Mutating a minibinder against a bacterial UPF0033 domain-containing protein

The starting design is an 83-residue minibinder that lays its first strand alongside a strand of its target, a bacterial UPF0033 domain-containing protein, and rests its second helix against a target helix. All structures and effects described here come from computation, not measurement.

Target sequence: MVKPGSFKLEDRSYCVDLRGWMCPYPKYMLDPIFEKLPAGGGQVTILVDCPSASTDVPDAARKKGYAVRDVSWINDGEWQIVIDY

Starting binder sequence: SIFLRLRFAQDSNGLYYIVMYVTFTGNDDDALEIYVDKDGNITVYASENLSEEDKEKLLKLIEEDSFVSDLALEAFKIYKKHQ

Computed backbone of the complex, before any changes:
Amino acid sequence: MVKPGSFKLEDRSYCVDLRGWMCPYPKYMLDPIFEKLPAGGGQVTILVDCPSASTDVPDAARKKGYAVRDVSWINDGEWQIVIDY
Amino acid sequence: SIFLRLRFAQDSNGLYYIVMYVTFTGNDDDALEIYVDKDGNITVYASENLSEEDKEKLLKLIEEDSFVSDLALEAFKIYKKHQ
Repeated sequence: MVKPGSFKLEDRSYCVDLRGWMCPYPKYMLDPIFEKLPAGGGQVTILVDCPSASTDVPDAARKKGYAVRDVSWINDGEWQIVIDY
Repeated sequence: SIFLRLRFAQDSNGLYYIVMYVTFTGNDDDALEIYVDKDGNITVYASENLSEEDKEKLLKLIEEDSFVSDLALEAFKIYKKHQ
């Protein structure tokens, strides 16, 4: 018998890049992103370039009970937020 | 890592739609491109440089991992709400 899951991708680390969207639409995606993350836990990195996103992304993650691992400035107006879920 | 790049795009007629790039590399040139139009129709294209091996892996991932497809549909809901 072939072992279950032999062809399944096991990489559950996601990078969701919302840069280049028209503001304010990236903000509206935050709750859906954190609500739809798969069970079993992992790490997701969010890339954003809208004003106040460096606060909005951590706030949305914490509302779901997720840990904000890092909030890093990348470039002028760009942020990287790493979240453990 | 699986890289997801979401774009809220506008065609020449001002009609908004969603493009999501799904890739192992973070490059749009070796990605699956998921388009969701104003009616909720989903079309999937493989970019020019995406190998057949990676195409099969990414298609399987999208079918087995609802996170990717759910995000595309949620982005479409935001589009409809704010058109």

The binder's Ile2, Leu4 and Leu6 form backbone hydrogen bonds with the target's Ser13, Cys15 and Asp17. Along the second helix, binder residues from Phe67 to Ile78 cover a largely nonpolar target surface that runs from Tyr14 and Ile33 to Met29 and Tyr25. Each mutant is made from the running best, initially this design, and compared with it.

The first mutant is Phe3Leu+Phe8Arg. On the binder's first strand, Phe3 lies against the target's Cys15, and Phe8 against its Trp21 and Tyr25. The predicted effect on binding is negative, and the pair is dropped. Leu3 still touches Cys15, while Arg8 leaves the aromatic residues for the target's Met22. Losing either ring could be responsible, and this mutant cannot separate them.

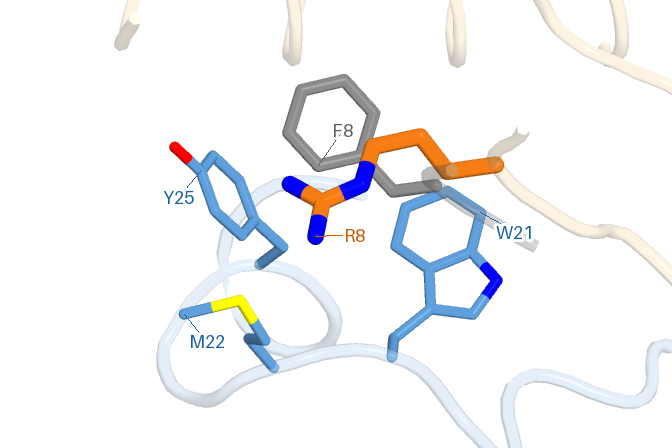
Phe8Arg near the target's Trp21, Met22 and Tyr25, with the old side chain in gray, the new one in orange and target residues in blue. Each close-up shows one of several predicted models, with close polar atoms joined by dashes; a bond that most other predictions lack is treated as absent in the text.

Phe67Ile+Ile78Asp alters both ends of the second helix. Phe67 nestles among the target's Tyr14, Val16, Ile33, Lys36, Leu37 and Pro38, and Ile78 meets its Tyr25, Tyr28 and Met29. Predicted affinity is greatly reduced. Ile67 retains only Lys36, and Asp78 only Tyr28. Either change is a plausible cause: isoleucine lacks the reach of a phenyl ring, and aspartate brings a charge to a nonpolar patch.

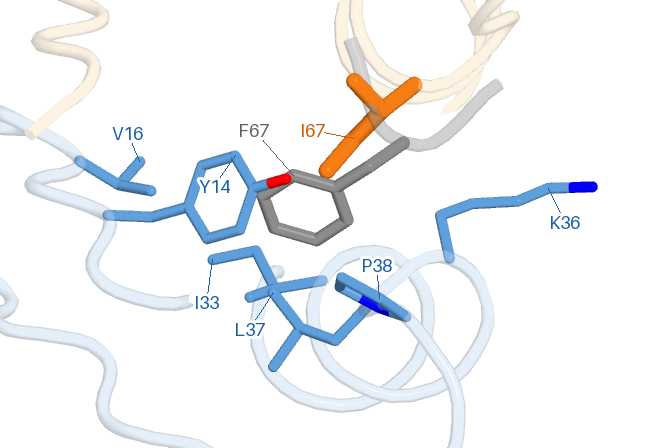
Phe67Ile beside the target's Tyr14, Val16, Ile33, Lys36, Leu37 and Pro38.

Leu61Ile changes a residue of the first helix that has no stable contact with the target. The mutant is expected to bind about as before, so the starting design remains the running best. Ile61 picks up the target's Phe7, while the binder's Asp65 loses a salt bridge to the target's Arg12. The two similar aliphatic side chains appear interchangeable here.

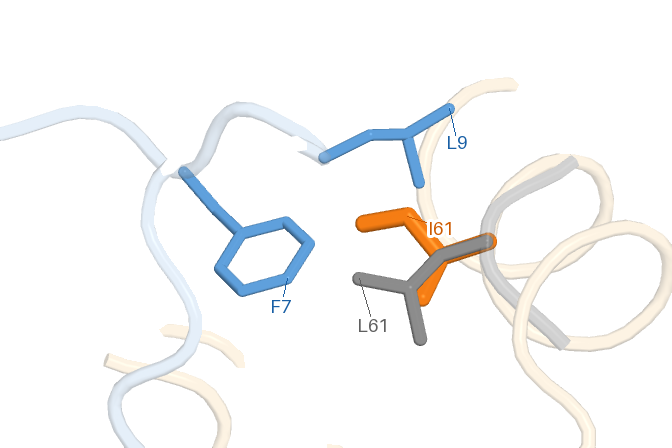
Leu61Ile near the target's Phe7 and Leu9.

Phe8Arg+Ile78Val combines mutations at the target's aromatic patch, where Phe8 touches Trp21 and Tyr25, and Ile78 touches Tyr25, Tyr28 and Met29. The computed effect on binding is positive, and this mutant becomes the running best. Arg8 meets the target's Met22, and Val78 keeps Tyr28 and Met29. Elsewhere, the binder's Leu61 reaches the target's Phe7, Asp65 settles against its Tyr14, and Asp70 forms a salt bridge with its Lys36. The binder may be seating better overall, although neither mutation can be credited alone.

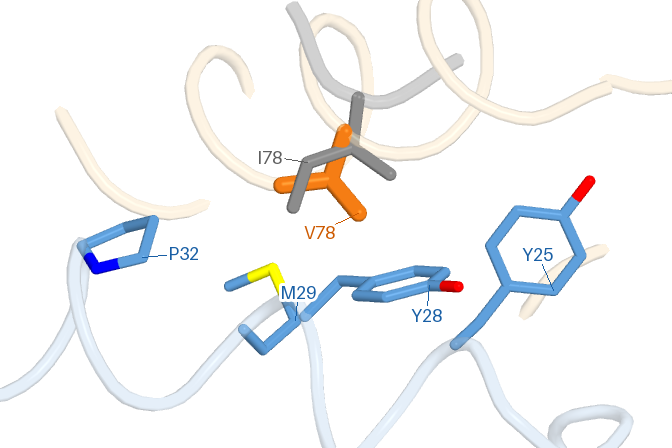
Ile78Val facing the target's Tyr25, Tyr28, Met29 and Pro32.

In Leu61Trp+Phe67Leu, the residues replaced are the leucine now touching the target's Phe7 and the phenylalanine in the pocket between its Tyr14 and Leu37. Modelled affinity falls sharply. The binder shifts on the target, Trp61 merely grazes Tyr14, and Leu67 holds only Tyr14 and Lys36. Both mutants that remove Phe67 fare very poorly, suggesting that the pocket needs the ring, but each carries a second mutation, and the bulky tryptophan may contribute here.

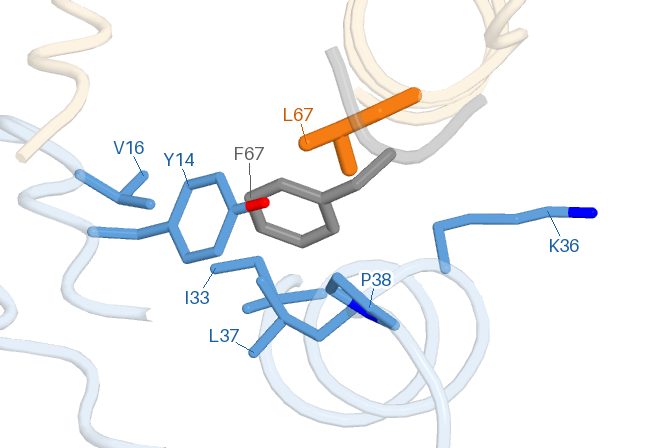
Phe67Leu amid the target's Tyr14, Val16, Ile33, Lys36, Leu37 and Pro38.

Asp70Trp replaces a second-helix residue that lies against the target's Lys36 and pairs with its charge. The mutant is predicted to bind more loosely and is set aside. Trp70 still touches Lys36 and donates a hydrogen bond to the backbone of the target's Pro32, but the binder's Glu74 also loses its salt bridge to Lys36. A large ring probably suits this charged edge less well than a small acid does.

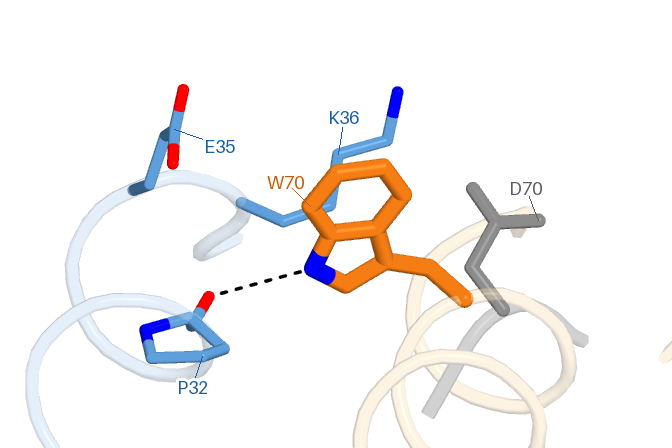
Asp70Trp near the target's Pro32, Glu35 and Lys36.

Tyr79Phe removes the hydroxyl from a binder ring that rests on the target's Tyr25. The predicted effect is neutral, and the tyrosine stays. Phe79 keeps that contact and adds the target's Trp21, so the hydroxyl seems to contribute little.

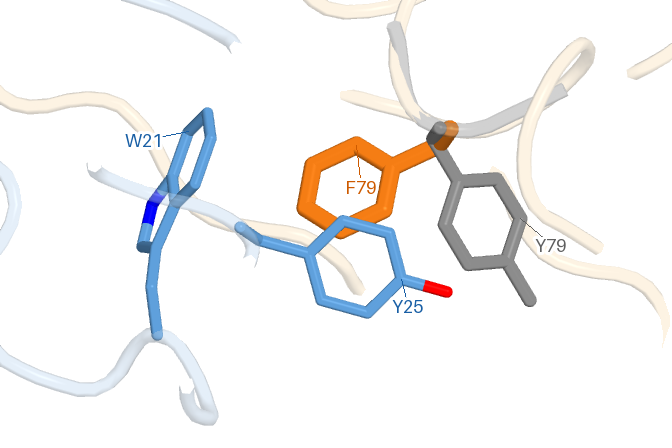
Tyr79Phe beside the target's Trp21 and Tyr25.

Leu61Arg puts a long, positively charged side chain in place of the leucine touching the target's Phe7. Computed affinity is improved, and Arg61 joins the running best. The arginine lies along the target's Leu9 and engages its Asp11 through both a salt bridge and a hydrogen bond to the backbone. The binder's Ser1 also bonds to Asp11. The gain likely reflects polar contacts that leucine cannot make with this acidic part of the target.

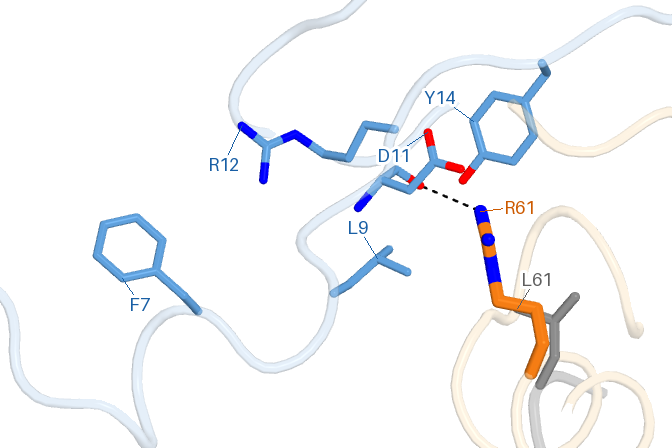
Leu61Arg near the target's Phe7, Leu9, Asp11, Arg12 and Tyr14.

Ile2Leu+Asp28Tyr joins a strand mutation to a loop mutation. Ile2 bonds through its backbone to the target's Ser13 and Cys15 and leans on its Tyr14, whereas Asp28 has no lasting contact. The mutant likely binds as before and is not kept. Leu2 reproduces the isoleucine's contacts, and the binder's Tyr28 only brushes the target's Asp17. The binder's Asp70 and Glu74 lose their salt bridges to the target's Lys36, with no evident net cost.

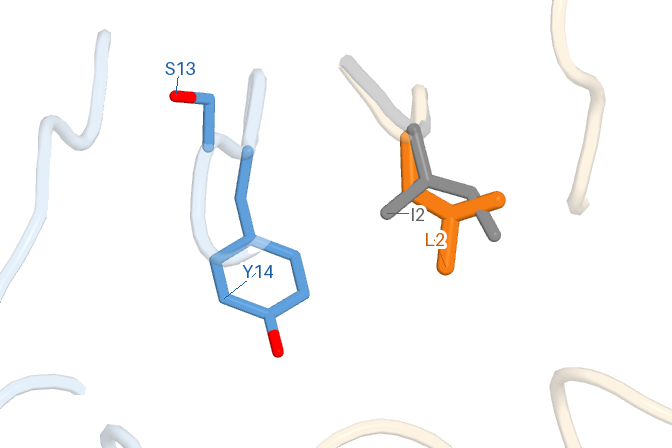
Ile2Leu next to the target's Ser13 and Tyr14.

Ile2Leu alone isolates the change at the residue that pairs with the target strand and touches its Tyr14. The modelled effect on binding is neutral, leaving the running best unchanged. Those contacts all survive, presumably because the hydrogen bonds belong to the backbone and either side chain can cover Tyr14.

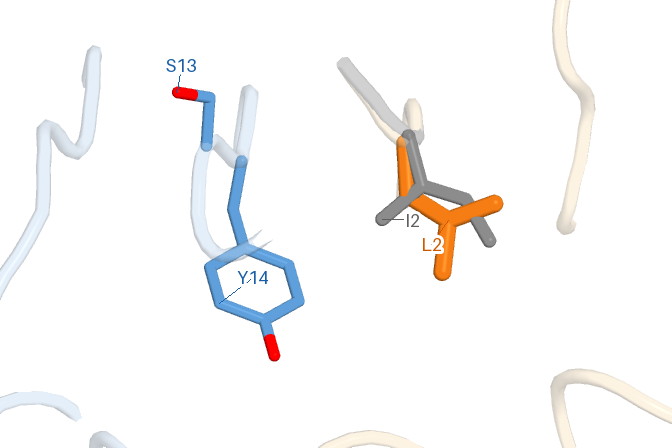
Ile2Leu, made singly, with the target's Ser13 and Tyr14.

Glu53Arg reverses a charge on the binder's first helix, at a position with no regular target contact. Predicted affinity is essentially unchanged. Arg53 finds no partner either, which probably explains why the charge matters so little.

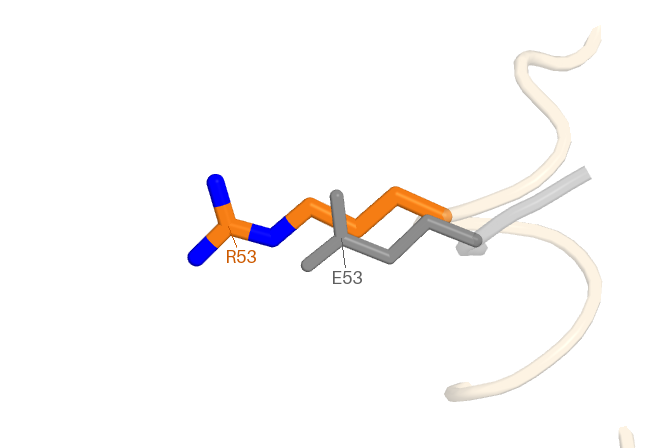
Glu53Arg, with no target residue close enough to be drawn.

Arg5Gln neutralizes a first-strand side chain that lies against the target's Asp17. The binder is expected to bind more loosely, so Arg5 is retained. Gln5 still touches Asp17, and the contacts alone do not explain the loss. A reasonable inference is that a positive charge is useful beside the aspartate.

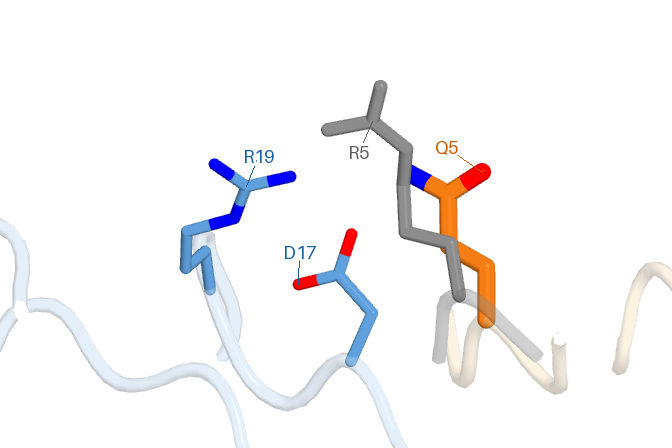
Arg5Gln near the target's Asp17 and Arg19.

Phe3Leu by itself replaces the ring lying on the target's Cys15. Its computed effect on binding is negative. Leu3 maintains the contact, but may cover the target strand less fully than a broad, flat ring. This mutation could therefore account for the decline of Phe3Leu+Phe8Arg, and Phe3 stays.

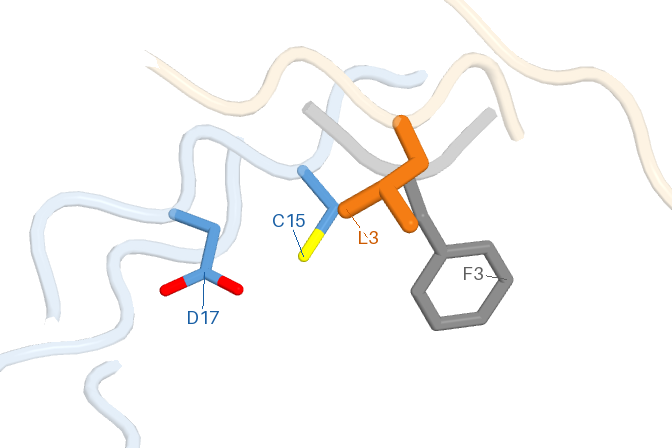
Phe3Leu beside the target's Cys15 and Asp17.

Glu53Arg+Gln83Asn changes the glutamate that stands clear of the target and the binder's terminal residue, which skims the target's Tyr25. Expected affinity stays about the same, and neither mutation is adopted. Arg53 again touches nothing consistently. Asn83 gains a hydrogen bond to Tyr25 as the binder's His82 loses one, so one bond may simply substitute for the other.

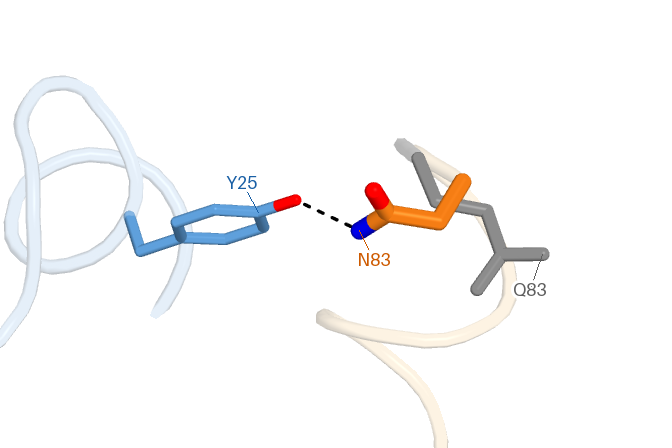
Gln83Asn next to the target's Tyr25.

Ile2Leu+Arg7Glu alters the first strand at Ile2, which rests on the target's Tyr14, and at Arg7, which only grazes its Arg19 and Trp21. The mutant is predicted to bind much as before and is not carried forward. Leu2 preserves the strand pairing, and Glu7 has just a glancing contact with Trp21. Position 7 seems too peripheral for its charge to count.

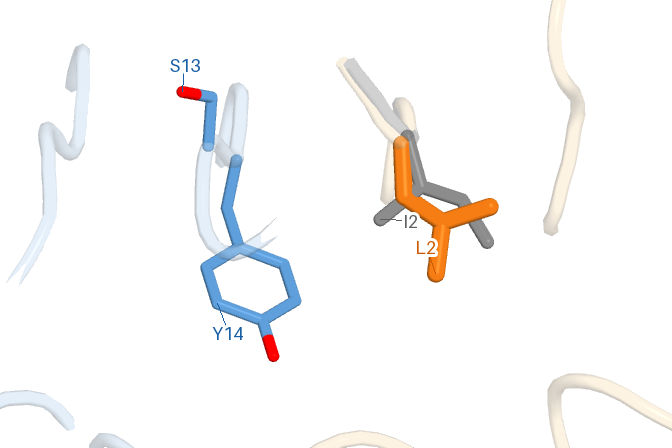
Ile2Leu, from the mutant that also carries Arg7Glu, with the target's Ser13 and Tyr14.

Glu74Gly removes a second-helix side chain that touches the target's Pro32 and forms a salt bridge with its Lys36. The predicted effect on binding is positive, making this the running best. Gly74 itself hardly touches Pro32, but the binder's Leu71 and Val78 now both pack against that proline, and Leu71 also gains the target's Ile33. Although glycine usually destabilizes a helix, here it may let the two helices fit more closely. That fit apparently outweighs the loss of the Lys36 salt bridges from both Glu74 and Asp70.

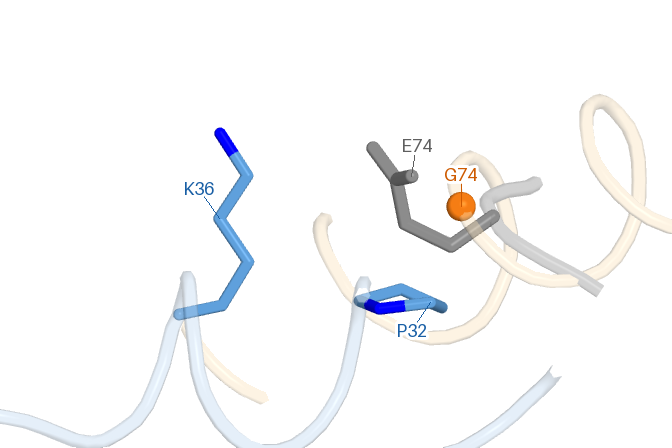
Glu74Gly opposite the target's Pro32 and Lys36.

Arg61Ile replaces the arginine, which in the running best hydrogen bonds to the backbone of the target's Asp11. Modelled affinity is reduced, and the arginine remains. Ile61 touches the target's Leu9 but has no side-chain donor for that bond. This agrees with the earlier mutants at this position: leucine and isoleucine behave alike, and arginine does better, probably by reaching Asp11.

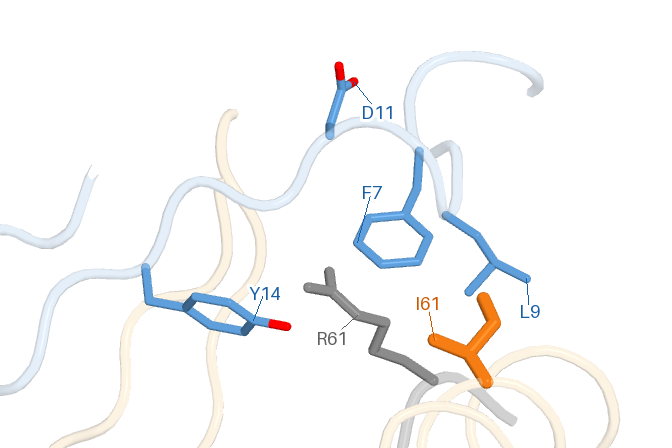
Arg61Ile near the target's Phe7, Leu9, Asp11 and Tyr14.

His82Glu changes a residue just beyond the second helix that lies against the target's Tyr25 and Tyr28 and makes a backbone hydrogen bond with Tyr25. The mutant is predicted to bind far more loosely and is discarded. Glu82 still touches both tyrosines, but the hydrogen bond is gone. The binder's Arg8, Val78 and Tyr79 also lose contact with the target's Trp21, Pro32 and Tyr25, respectively. A carboxylate is probably a poor substitute for a ring beside these aromatic residues, and the disturbance seems to spread.

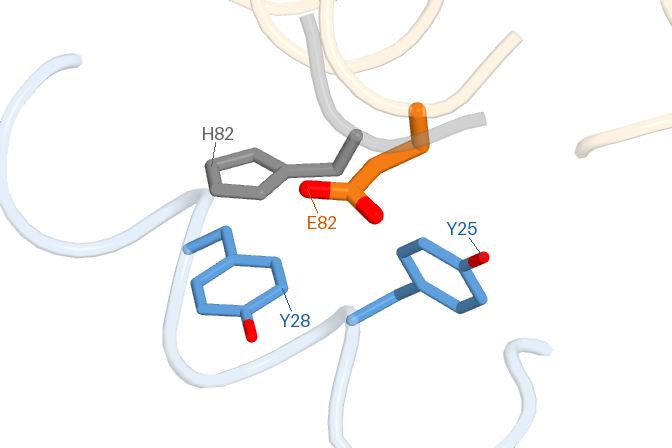
His82Glu beside the target's Tyr25 and Tyr28.

The best design overall carries Phe8Arg+Leu61Arg+Glu74Gly+Ile78Val. Its interface is modelled with confidence, and its predicted binding is much better than that of the starting design.

Final binder sequence: SIFLRLRRAQDSNGLYYIVMYVTFTGNDDDALEIYVDKDGNITVYASENLSEEDKEKLLKRIEEDSFVSDLALGAFKVYKKHQ

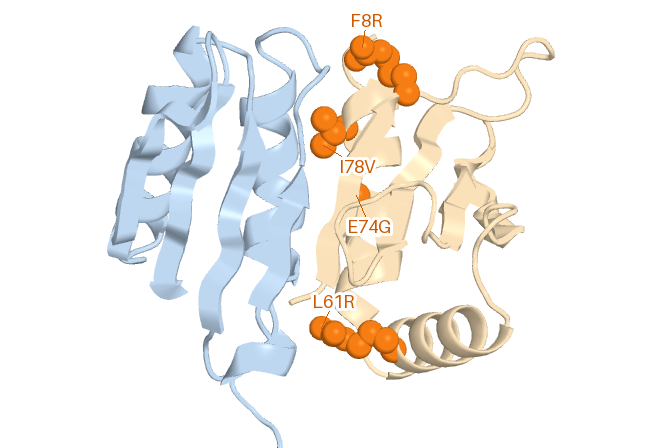
The final complex, with the target in pale blue, the binder in pale orange and side chains that differ from the start as orange spheres.

The predictions favor a binder that pairs its backbone with the target strand from Ser13 to Asp17. Along that strand they prefer phenylalanine at binder position 3, over the target's Cys15, and arginine at position 5, which in the final design forms a salt bridge with its Asp17. Position 2 accepts isoleucine or leucine. Nearby, arginine at position 61 is favored over either of those, apparently because it can hydrogen bond to the target's Asp11.

Against the target helix, the predictions favor close, mostly nonpolar packing. The binder's Phe67 fills the pocket by the target's Tyr14, Ile33 and Leu37, while Leu71 and Val78 flank its Pro32, with glycine at position 74 leaving room. Tyrosine or phenylalanine at position 79 and histidine at 82 meet the target's Tyr25. The evidence for Phe67, Val78 and Arg8 comes only from double mutants, and salt bridges to the target's Lys36 appear dispensable. The changes to avoid are tryptophan at position 70, glutamate at 82 and, less certainly, aspartate at 78 or a smaller aliphatic side chain at 67.